The target was a transcriptional regulator, and the binder a miniprotein of 68 residues built from three helices.

Target sequence: MSVSAVDSRPEDRRPDVNRPMCPSRLVLEHVTSRWGVLVLAALLERSYRFSELRRQVGGVSEKMLAQTLQTLERDGFVHRDAKPVIPPRVDYSLTLLGREAAGQVWALARWTERSLDAVQSARETYDRRKAHEG

Starting binder sequence: GKLSKEEAIDLEMRVSLVAFYFGPTKDVRRFKRKIYRMIAEGKSKEEVRREIRRFSRRMFREEREKNQ

A model of the two together, with the target as the first chain:
Amino acid sequence: MSVSAVDSRPEDRRPDVNRPMCPSRLVLEHVTSRWGVLVLAALLERSYRFSELRRQVGGVSEKMLAQTLQTLERDGFVHRDAKPVIPPRVDYSLTLLGREAAGQVWALARWTERSLDAVQSARETYDRRKAHEG
Amino acid sequence: GKLSKEEAIDLEMRVSLVAFYFGPTKDVRRFKRKIYRMIAEGKSKEEVRREIRRFSRRMFREEREKNQ
């Protein structure tokens, strides 16, 4: 028996209980990692082929870029478009979810920059107290 | 070509994330100012992209040299 699309509800999309879910902590680690941040950043403006993206990111090895792209694709942040041409061509782009993730990382980065004076003050107070205690 | 409003925002986000990765050094501050100026002056998307790439390559090269 099949469930009609008309009767689909949010709970009908619930994860398979026999299948472990990726914890949100790991997703956070993926998008804030060294290469995750830089790949998301490069793809914000347009799609790239693998070699182009490697040049745009700079400093990343082929192995690390491939691993990062695979992880972000598995998370639903990157779309891999394998074109049916000769020679084979694969383009990488951000999904809508990927753009949202990049925006959240950007918001966090901006928050840390805005907070730096307060953090510096707190660190100086702590350091003075510890030096006095010594 | 000319930058649309959306393209400028995307490039600004990219610049911010690149700068965030490398941290608040004198070189990074100078880089951010240069890019924001280039965007404000209406430089092409490709010219801005090229400058971001040059900066990233230089920073990673310097990082490797310090770790030797």
């Amino acid at each position: 028996m099949s469930v009609s699309a008309v009767d689909s509800r949010p709970e009908d999309r619930r994860p398979d209980v026999n299948r472990p879910m990726c914890p949100s902590r790991l997703v956070l680690e993926h998008v804030t990692s060294r290469w995750g941040v830089l790949v998301l950043a490069a793809l914000l403006e347009r799609s790239y082929r693998f070699s182009e993206l490697r040049r745009q990111v700079g400093g990343v090895s082929e192995k690390m870029l491939a691993q990062t792209l695979q992880t972000l694709e598995r998370d639903g942040f990157v779309h891999r478009d394998a074109k049916p041409v000769i020679p084979p061509r694969v383009d990488y782009s951000l999904t809508l979810l990927g753009r949202e993730a990049a925006g959240q990382v950007w918001a966090l980065a901006r928050w840390t920059e805005r907070s730096l004076d307060a953090v510096q003050s707190a660190r100086e107070t702590y350091d003075r107290r510890k030096a006095h205690e010594g | 070509g000319k930058l649309s409003k959306e393209e400028a925002i995307d490039l600004e986000m990219r610049v911010s994330l690149v700068a965030f990765y490398f941290g608040p050094t004198k070189d990074v501050r100078r880089f951010k100012r240069k890019i924001y100026r280039m965007i404000a002056e209406g430089k092409s998307k490709e010219e801005v992209r090229r400058e971001i790439r040059r900066f990233s390559r230089r920073m990673f090269r310097e990082e490797r040299e310090k770790n030797q």

The site on the target was mostly helical. Nonpolar side chains such as V37, L38, A41, L44, V105 and W106 lay among charged ones, including R34, E45, R99 and E113, with a loop at G58 and G59 to one side. The binder met this surface mainly with its first and third helices. All structures and outcomes described here were computed, and none was tested by experiment. Each trial mutated the best design so far, called the parent.

The first trial made V18L in helix 1, where the valine only grazed the target's L38. Predicted binding was essentially unchanged, and the parent was kept. Leucine reached L38 no better, suggesting that this position lay too far toward the edge for an extra carbon to matter.

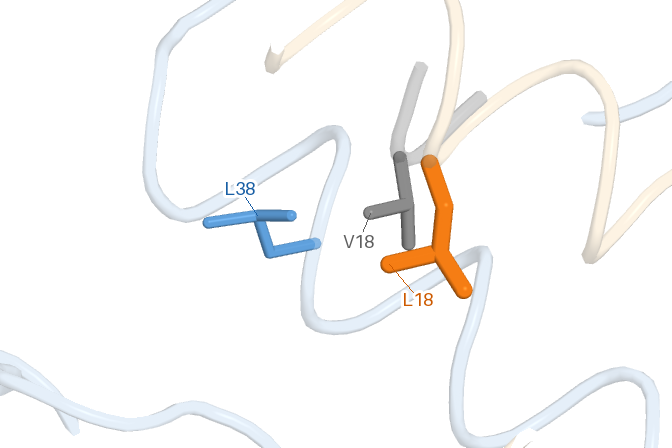
V18L beside the target's L38, with the old side chain gray, the new one orange and target residues blue. Here and below, any dashes link polar atoms that lie close in one sampled model; only those that persist from model to model count as bonds in the text.

Trial 2 combined K32S and F60M. In helix 2, K32 formed a salt bridge with the target's E113, while F60 in helix 3 rested against the target's W35, L38, G58 and G59. The pair was predicted to weaken binding and was dropped. No reliable pose emerged, so the loss of the charge could not be separated from the loss of the ring.

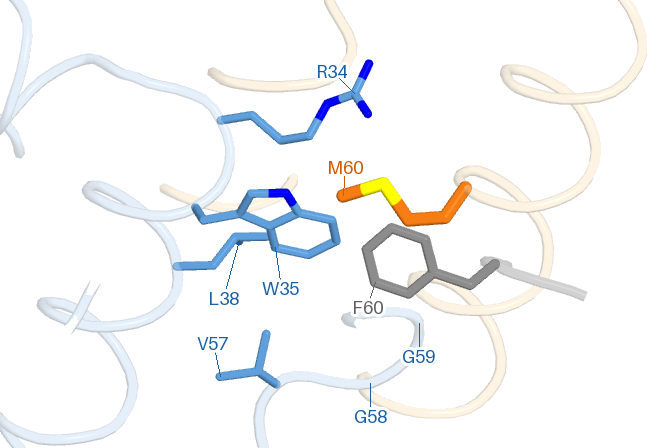
F60M with the target's R34, W35, L38 and V57 to G59.

In trial 3, F20K replaced a helix 1 ring that lay on the target's A109, and E63M removed a helix 3 salt bridge to the target's R34. Modelled binding weakened, and neither was retained. The binder could not be placed with confidence. A charge facing alanine and the loss of an ion pair were both plausible causes.

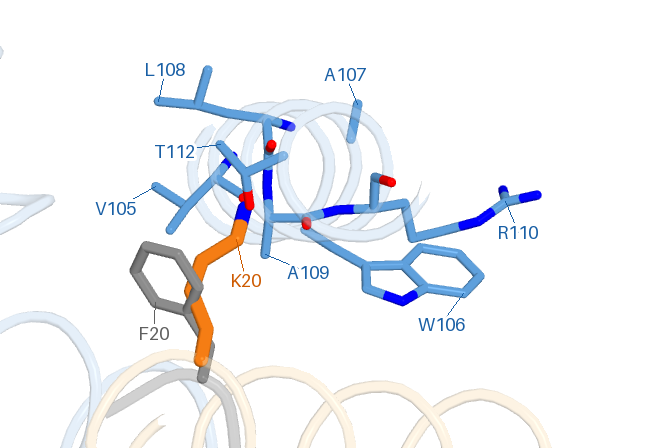
F20K, laid onto the parent's pose, near the target's V105 to R110 and T112.

Trial 4 made R53K in helix 3, where the arginine touched the target's Q56 and sat near the like charge of its R55. This made little difference to predicted binding, so the parent stood. Lysine contacted both residues but kept the positive charge, which probably left the local balance much as before.

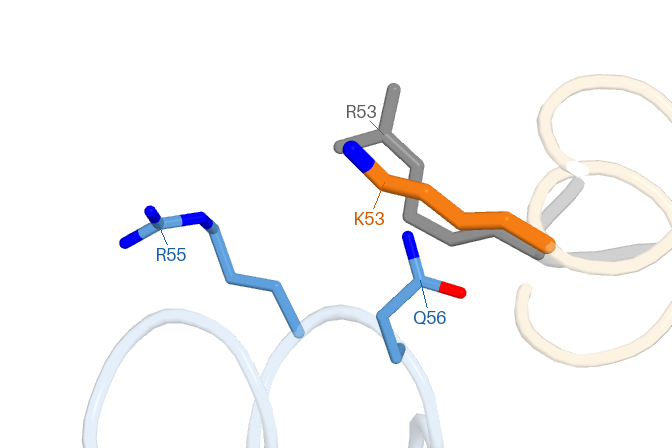
R53K beside the target's R55 and Q56.

Trial 5 paired F20H with F60L, altering the rings on the target's A109 and on its patch around W35 and L38. Binding was predicted to weaken, and the pair was discarded. Without a dependable pose, either could have been responsible: histidine is more polar than phenylalanine, and leucine lacks its flat face.

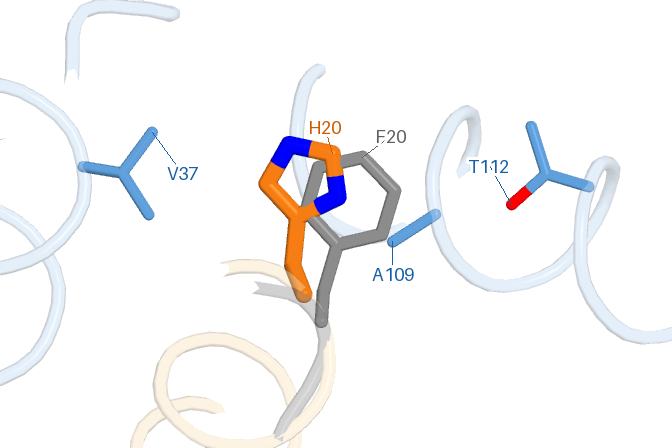
F20H, laid onto the parent's pose, with the target's V37, A109 and T112.

Trial 6 introduced R14M and F60I. Besides the ring at 60, this changed a helix 1 arginine that covered the target's A41 and A42, paired with its E45 and hydrogen bonded to its Q56. These mutations too were predicted to weaken binding and were set aside. The pose was uncertain, and although methionine could not reproduce arginine's polar bonds, its effect was confounded with that of F60I.

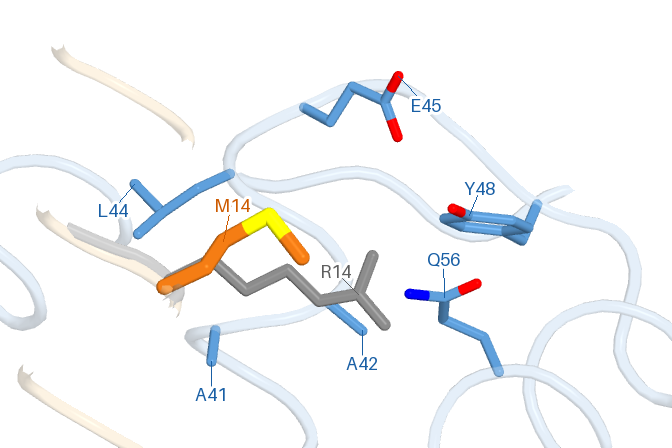
R14M among the target's A41, A42, L44, E45, Y48 and Q56.

L17K was tested alone in trial 7. This helix 1 leucine nestled among the target's V37, A41, V105 and W106. The mutation weakened predicted binding and was rejected. No convincing complex was found, most likely because lysine would have to give up its surrounding water to enter a nonpolar pocket with no compensating charge.

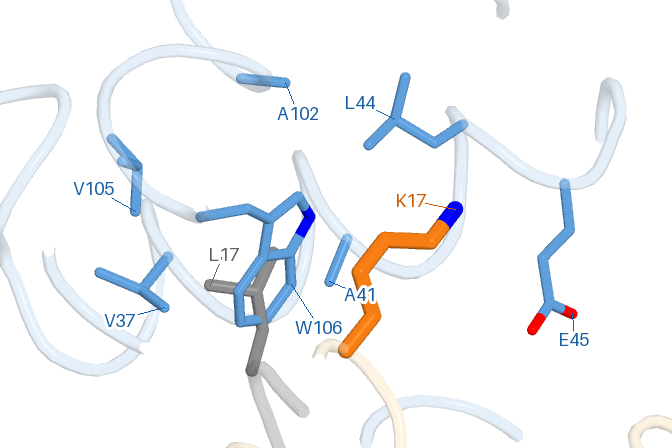
L17K among target residues including V37, A41, V105 and W106.

Trial 8 made D10N in helix 1, where aspartate touched the target's L44 and formed a salt bridge with its R99. The change was predicted to strengthen binding greatly, and this design became the parent. Asparagine still touched L44 and now hydrogen bonded to R99. The binder's L11, R14 and R49 also gained contacts with the target's E45, Y48 and R46, respectively. A neutral amide may have been easier to accommodate near L44 and the acidic E45, outweighing the lost salt bridge.

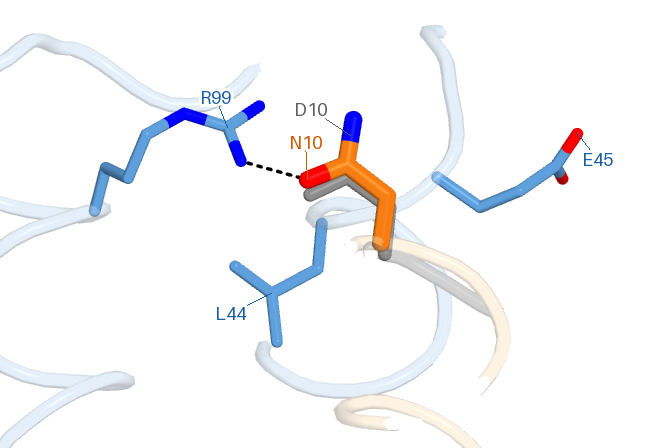
D10N with the target's L44, E45 and R99.

Trial 9 combined L17K, at the leucine among the target's V37, A41, V105 and W106, with R53E, at an arginine lying against the target's R55 and Q56. Predicted binding weakened sharply, and the parent was retained. There was no trustworthy pose. Glutamate might have complemented R55, but L17K had already been unfavorable alone, so little could be learned about R53E.

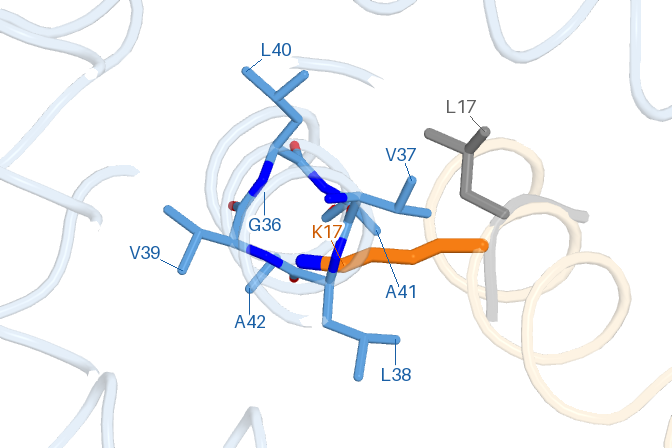
L17K, laid onto the parent's pose, beside the target's G36 to A42.

In trial 10, R49M replaced a helix 3 arginine that formed a salt bridge with the target's E45, hydrogen bonded to its Y48 and lay against its R46. Binding was predicted to be much weaker, so arginine stayed. Methionine only brushed E45 and Q56, and the binder's L11, R14 and R53 each lost a contact. The arginine's polar bonds apparently outweighed any repulsion from R46 and helped seat its neighbors.

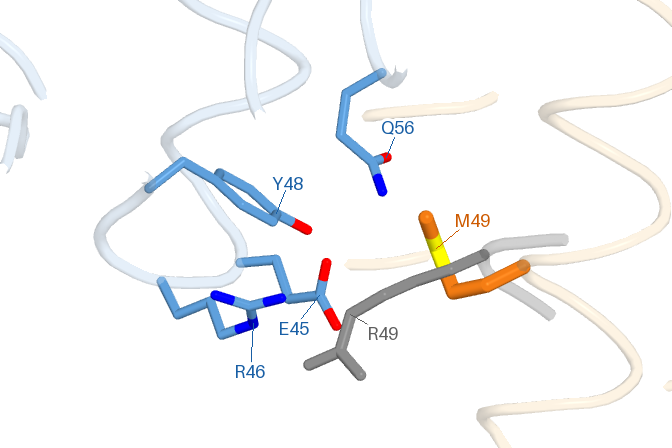
R49M with the target's E45, R46, Y48 and Q56.

Trial 11 made Y21F and P24M. At the end of helix 1, Y21 lay against the target's R34 and L38 and hydrogen bonded to R34, while P24 in the following loop touched the target's L116. Together they were predicted to strengthen binding, and both were carried forward. F21 kept the packing without the hydrogen bond, M24 lay against the target's E113, and the binder's N10 gained a hydrogen bond to the backbone of the target's L44. The hydroxyl thus seemed dispensable, although neither mutation could be credited alone.

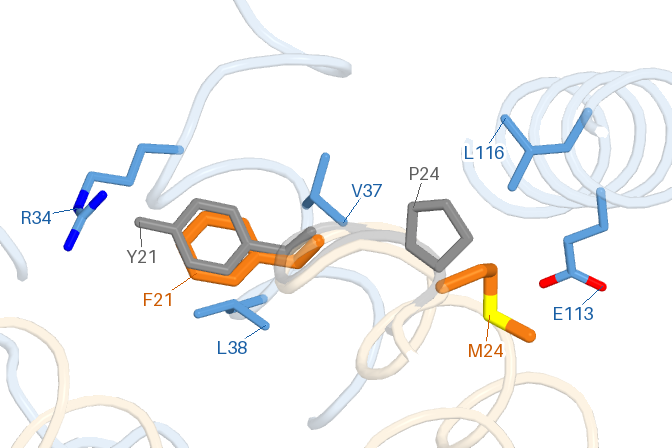
Y21F and P24M with the target's R34, V37, L38, E113 and L116.

Trial 12 joined R14Y to K45Q. R14 still contacted the target's A41, A42, E45 and Q56, whereas the binder's K45, in helix 3, had no persistent partner in this parent. Modelled binding strengthened, giving a new parent. Y14 covered A41, A42 and E45 and kept the hydrogen bond to Q56, while the binder's Q45 hydrogen bonded to both the side chain and the backbone of the target's E45. Broad ring packing and the new amide bonds may together have more than repaid the salt bridge lost at 14.

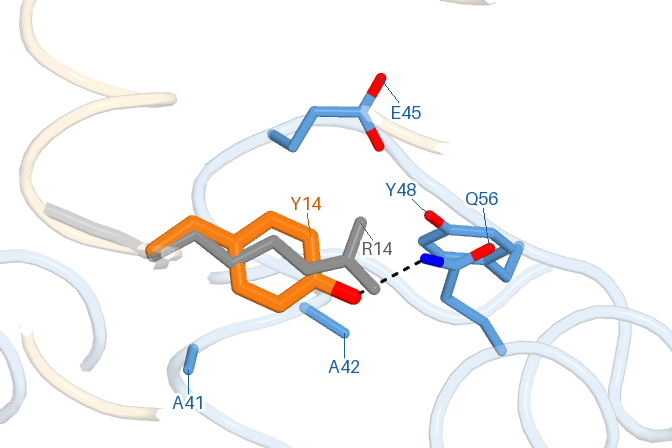
R14Y with the target's A41, A42, E45, Y48 and Q56.

Trial 13 tested F20T, changing only the ring over the target's A109. It was predicted to weaken binding and was not kept. Threonine still touched A109 and even added a hydrogen bond to the target's E113. That bond probably could not replace the larger nonpolar surface of phenylalanine, a reading consistent with the earlier pairs containing F20K and F20H.

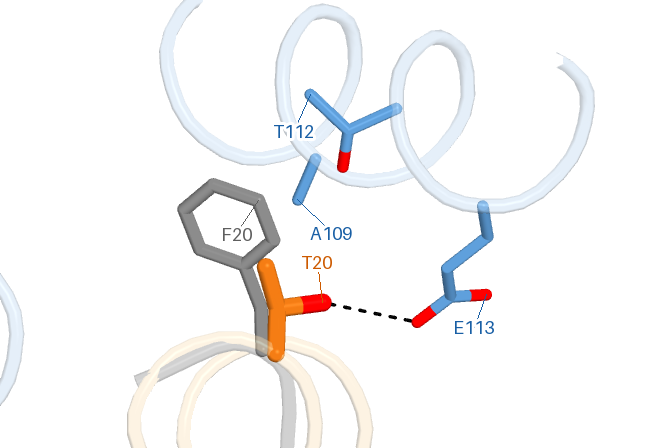
F20T near the target's A109, T112 and E113.

Trial 14 made S16Y in helix 1, where serine by then had only marginal contact with the target's W106. Stronger binding was predicted, and tyrosine entered the parent. Its ring spread across the target's W106, A109 and R110, presumably covering surface that serine was too short to reach. The binder's R29 took over from K32 in pairing with the target's E113, and N10 lost its hydrogen bond to the target's R99.

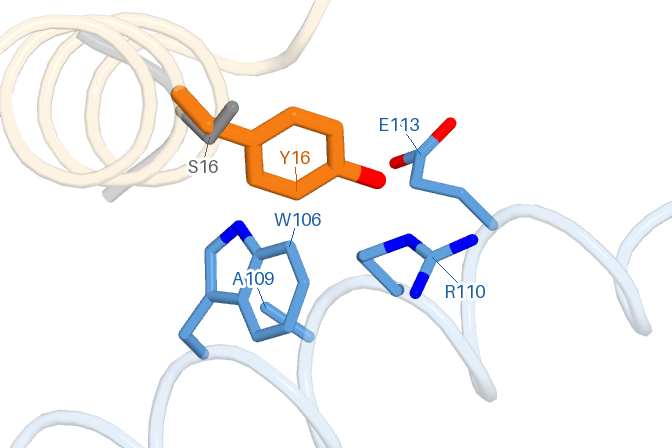
S16Y with the target's W106, A109, R110 and E113.

Trial 15 combined F60H with R64A in helix 3. F60 still lay on the target's W35, L38, G58 and G59, while R64 had no lasting target contact. The pair was predicted to weaken binding severely and was dropped. Histidine hydrogen bonded to the target's backbone at V57 and G58 but no longer packed against W35 or G59, and A64 touched nothing consistently. The altered contacts pointed toward position 60, without isolating it.

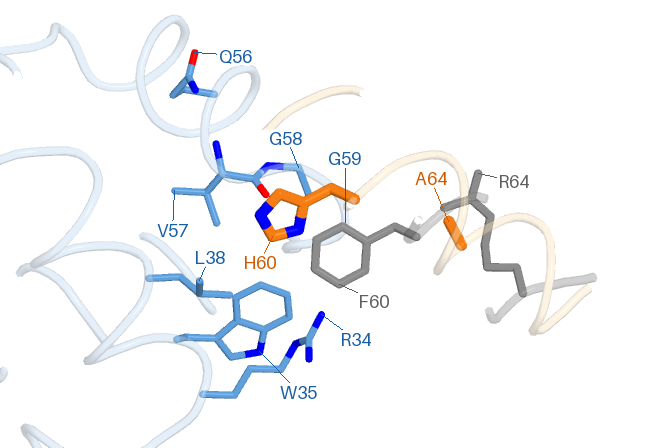
F60H and R64A with the target's R34, W35, L38 and Q56 to G59.

In trial 16, F60H at that same patch was accompanied by R50E, which changed another helix 3 arginine without a regular target partner. Again predicted binding fell steeply, and the parent remained. H60 made the same backbone bonds, E50 found no partner, and the binder's M24 and R29 lost their contacts with the target's E113. Suspicion fell on the mutation the two trials shared.

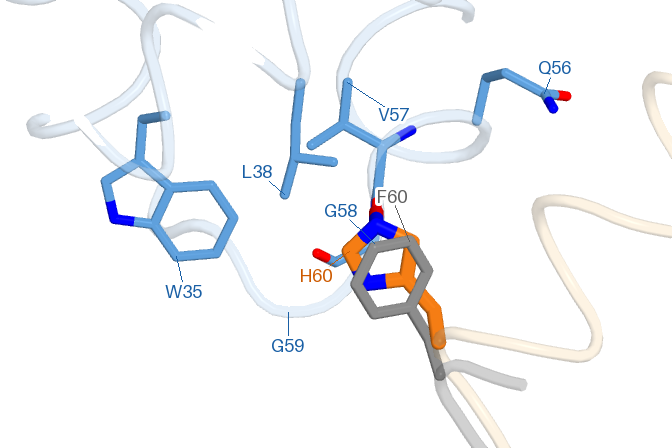
F60H with the target's W35, L38 and Q56 to G59, the old binder laid onto the new pose.

Trial 17 applied F60H alone to the ring on the target's W35, L38 and glycine loop. By itself it was predicted to weaken binding greatly, and it was rejected. Histidine touched W35, G58 and G59 and bonded to the loop backbone, but lost L38. Farther away, the binder's N10 and Q45 lost their hydrogen bonds to the target's L44 and E45. The patch seemed to need a ring that was also nonpolar, which would fit the earlier pairs carrying methionine, leucine or isoleucine here.

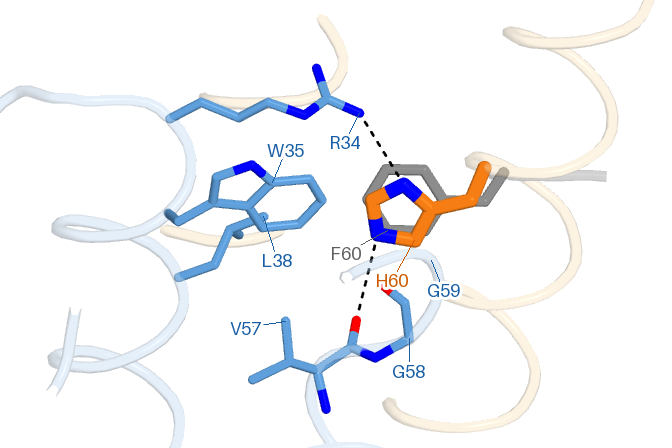
F60H with the target's R34, W35, L38 and V57 to G59.

Trial 18 made S56T in helix 3, where the binder's serine skimmed the target's Q56 and V57. Predicted binding stayed about level, and serine was kept. Threonine made the same faint contacts, so its added methyl group apparently found little to fill.

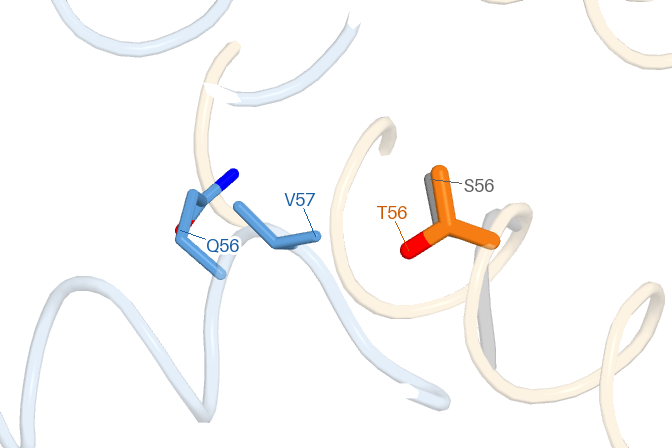
The binder's S56T beside the target's Q56 and V57.

The best design overall was therefore the parent established in trial 14, carrying D10N, R14Y, S16Y, Y21F, P24M and K45Q. Its interface was modelled with confidence, and it was predicted to bind far more strongly than the starting design.

Final binder sequence: GKLSKEEAINLEMYVYLVAFFFGMTKDVRRFKRKIYRMIAEGKSQEEVRREIRRFSRRMFREEREKNQ

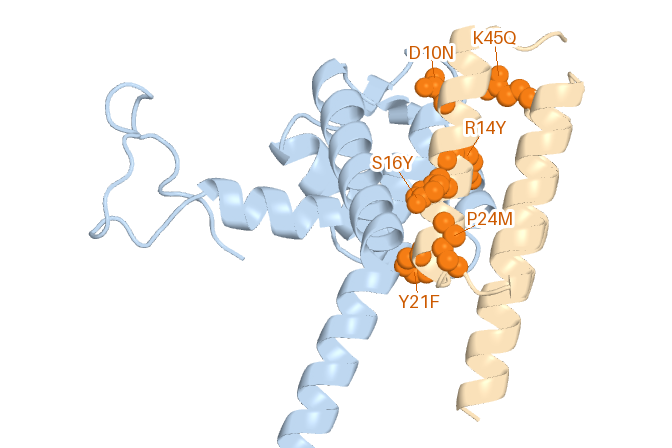
The final complex, with the target pale blue, the binder pale orange and side chains that differ from the start shown as orange spheres.

Taken together, the predictions favored broad nonpolar and aromatic coverage of this target. The binder's L17 occupied the pocket formed by V37, A41, V105 and W106, its F20 covered A109, and its F60 lay between W35, L38 and the glycine loop. A tyrosine at binder position 16 extended that coverage across W106 and R110. Y14 over the target's A41 and A42, and F21 against its R34 and L38, also suited the site, though each arrived with a second mutation.

Around the target's L44 and E45, the predictions favored well-placed polar groups: a neutral amide at binder position 10, arginine at 49 and, with less certainty, glutamine at 45. Conservative changes at binder positions 18, 53 and 56 offered little. The changes to avoid were placing a charge at 17, removing the arginine at 49, and trading phenylalanine at 20 or 60 for a smaller, more polar residue, even one that made new hydrogen bonds.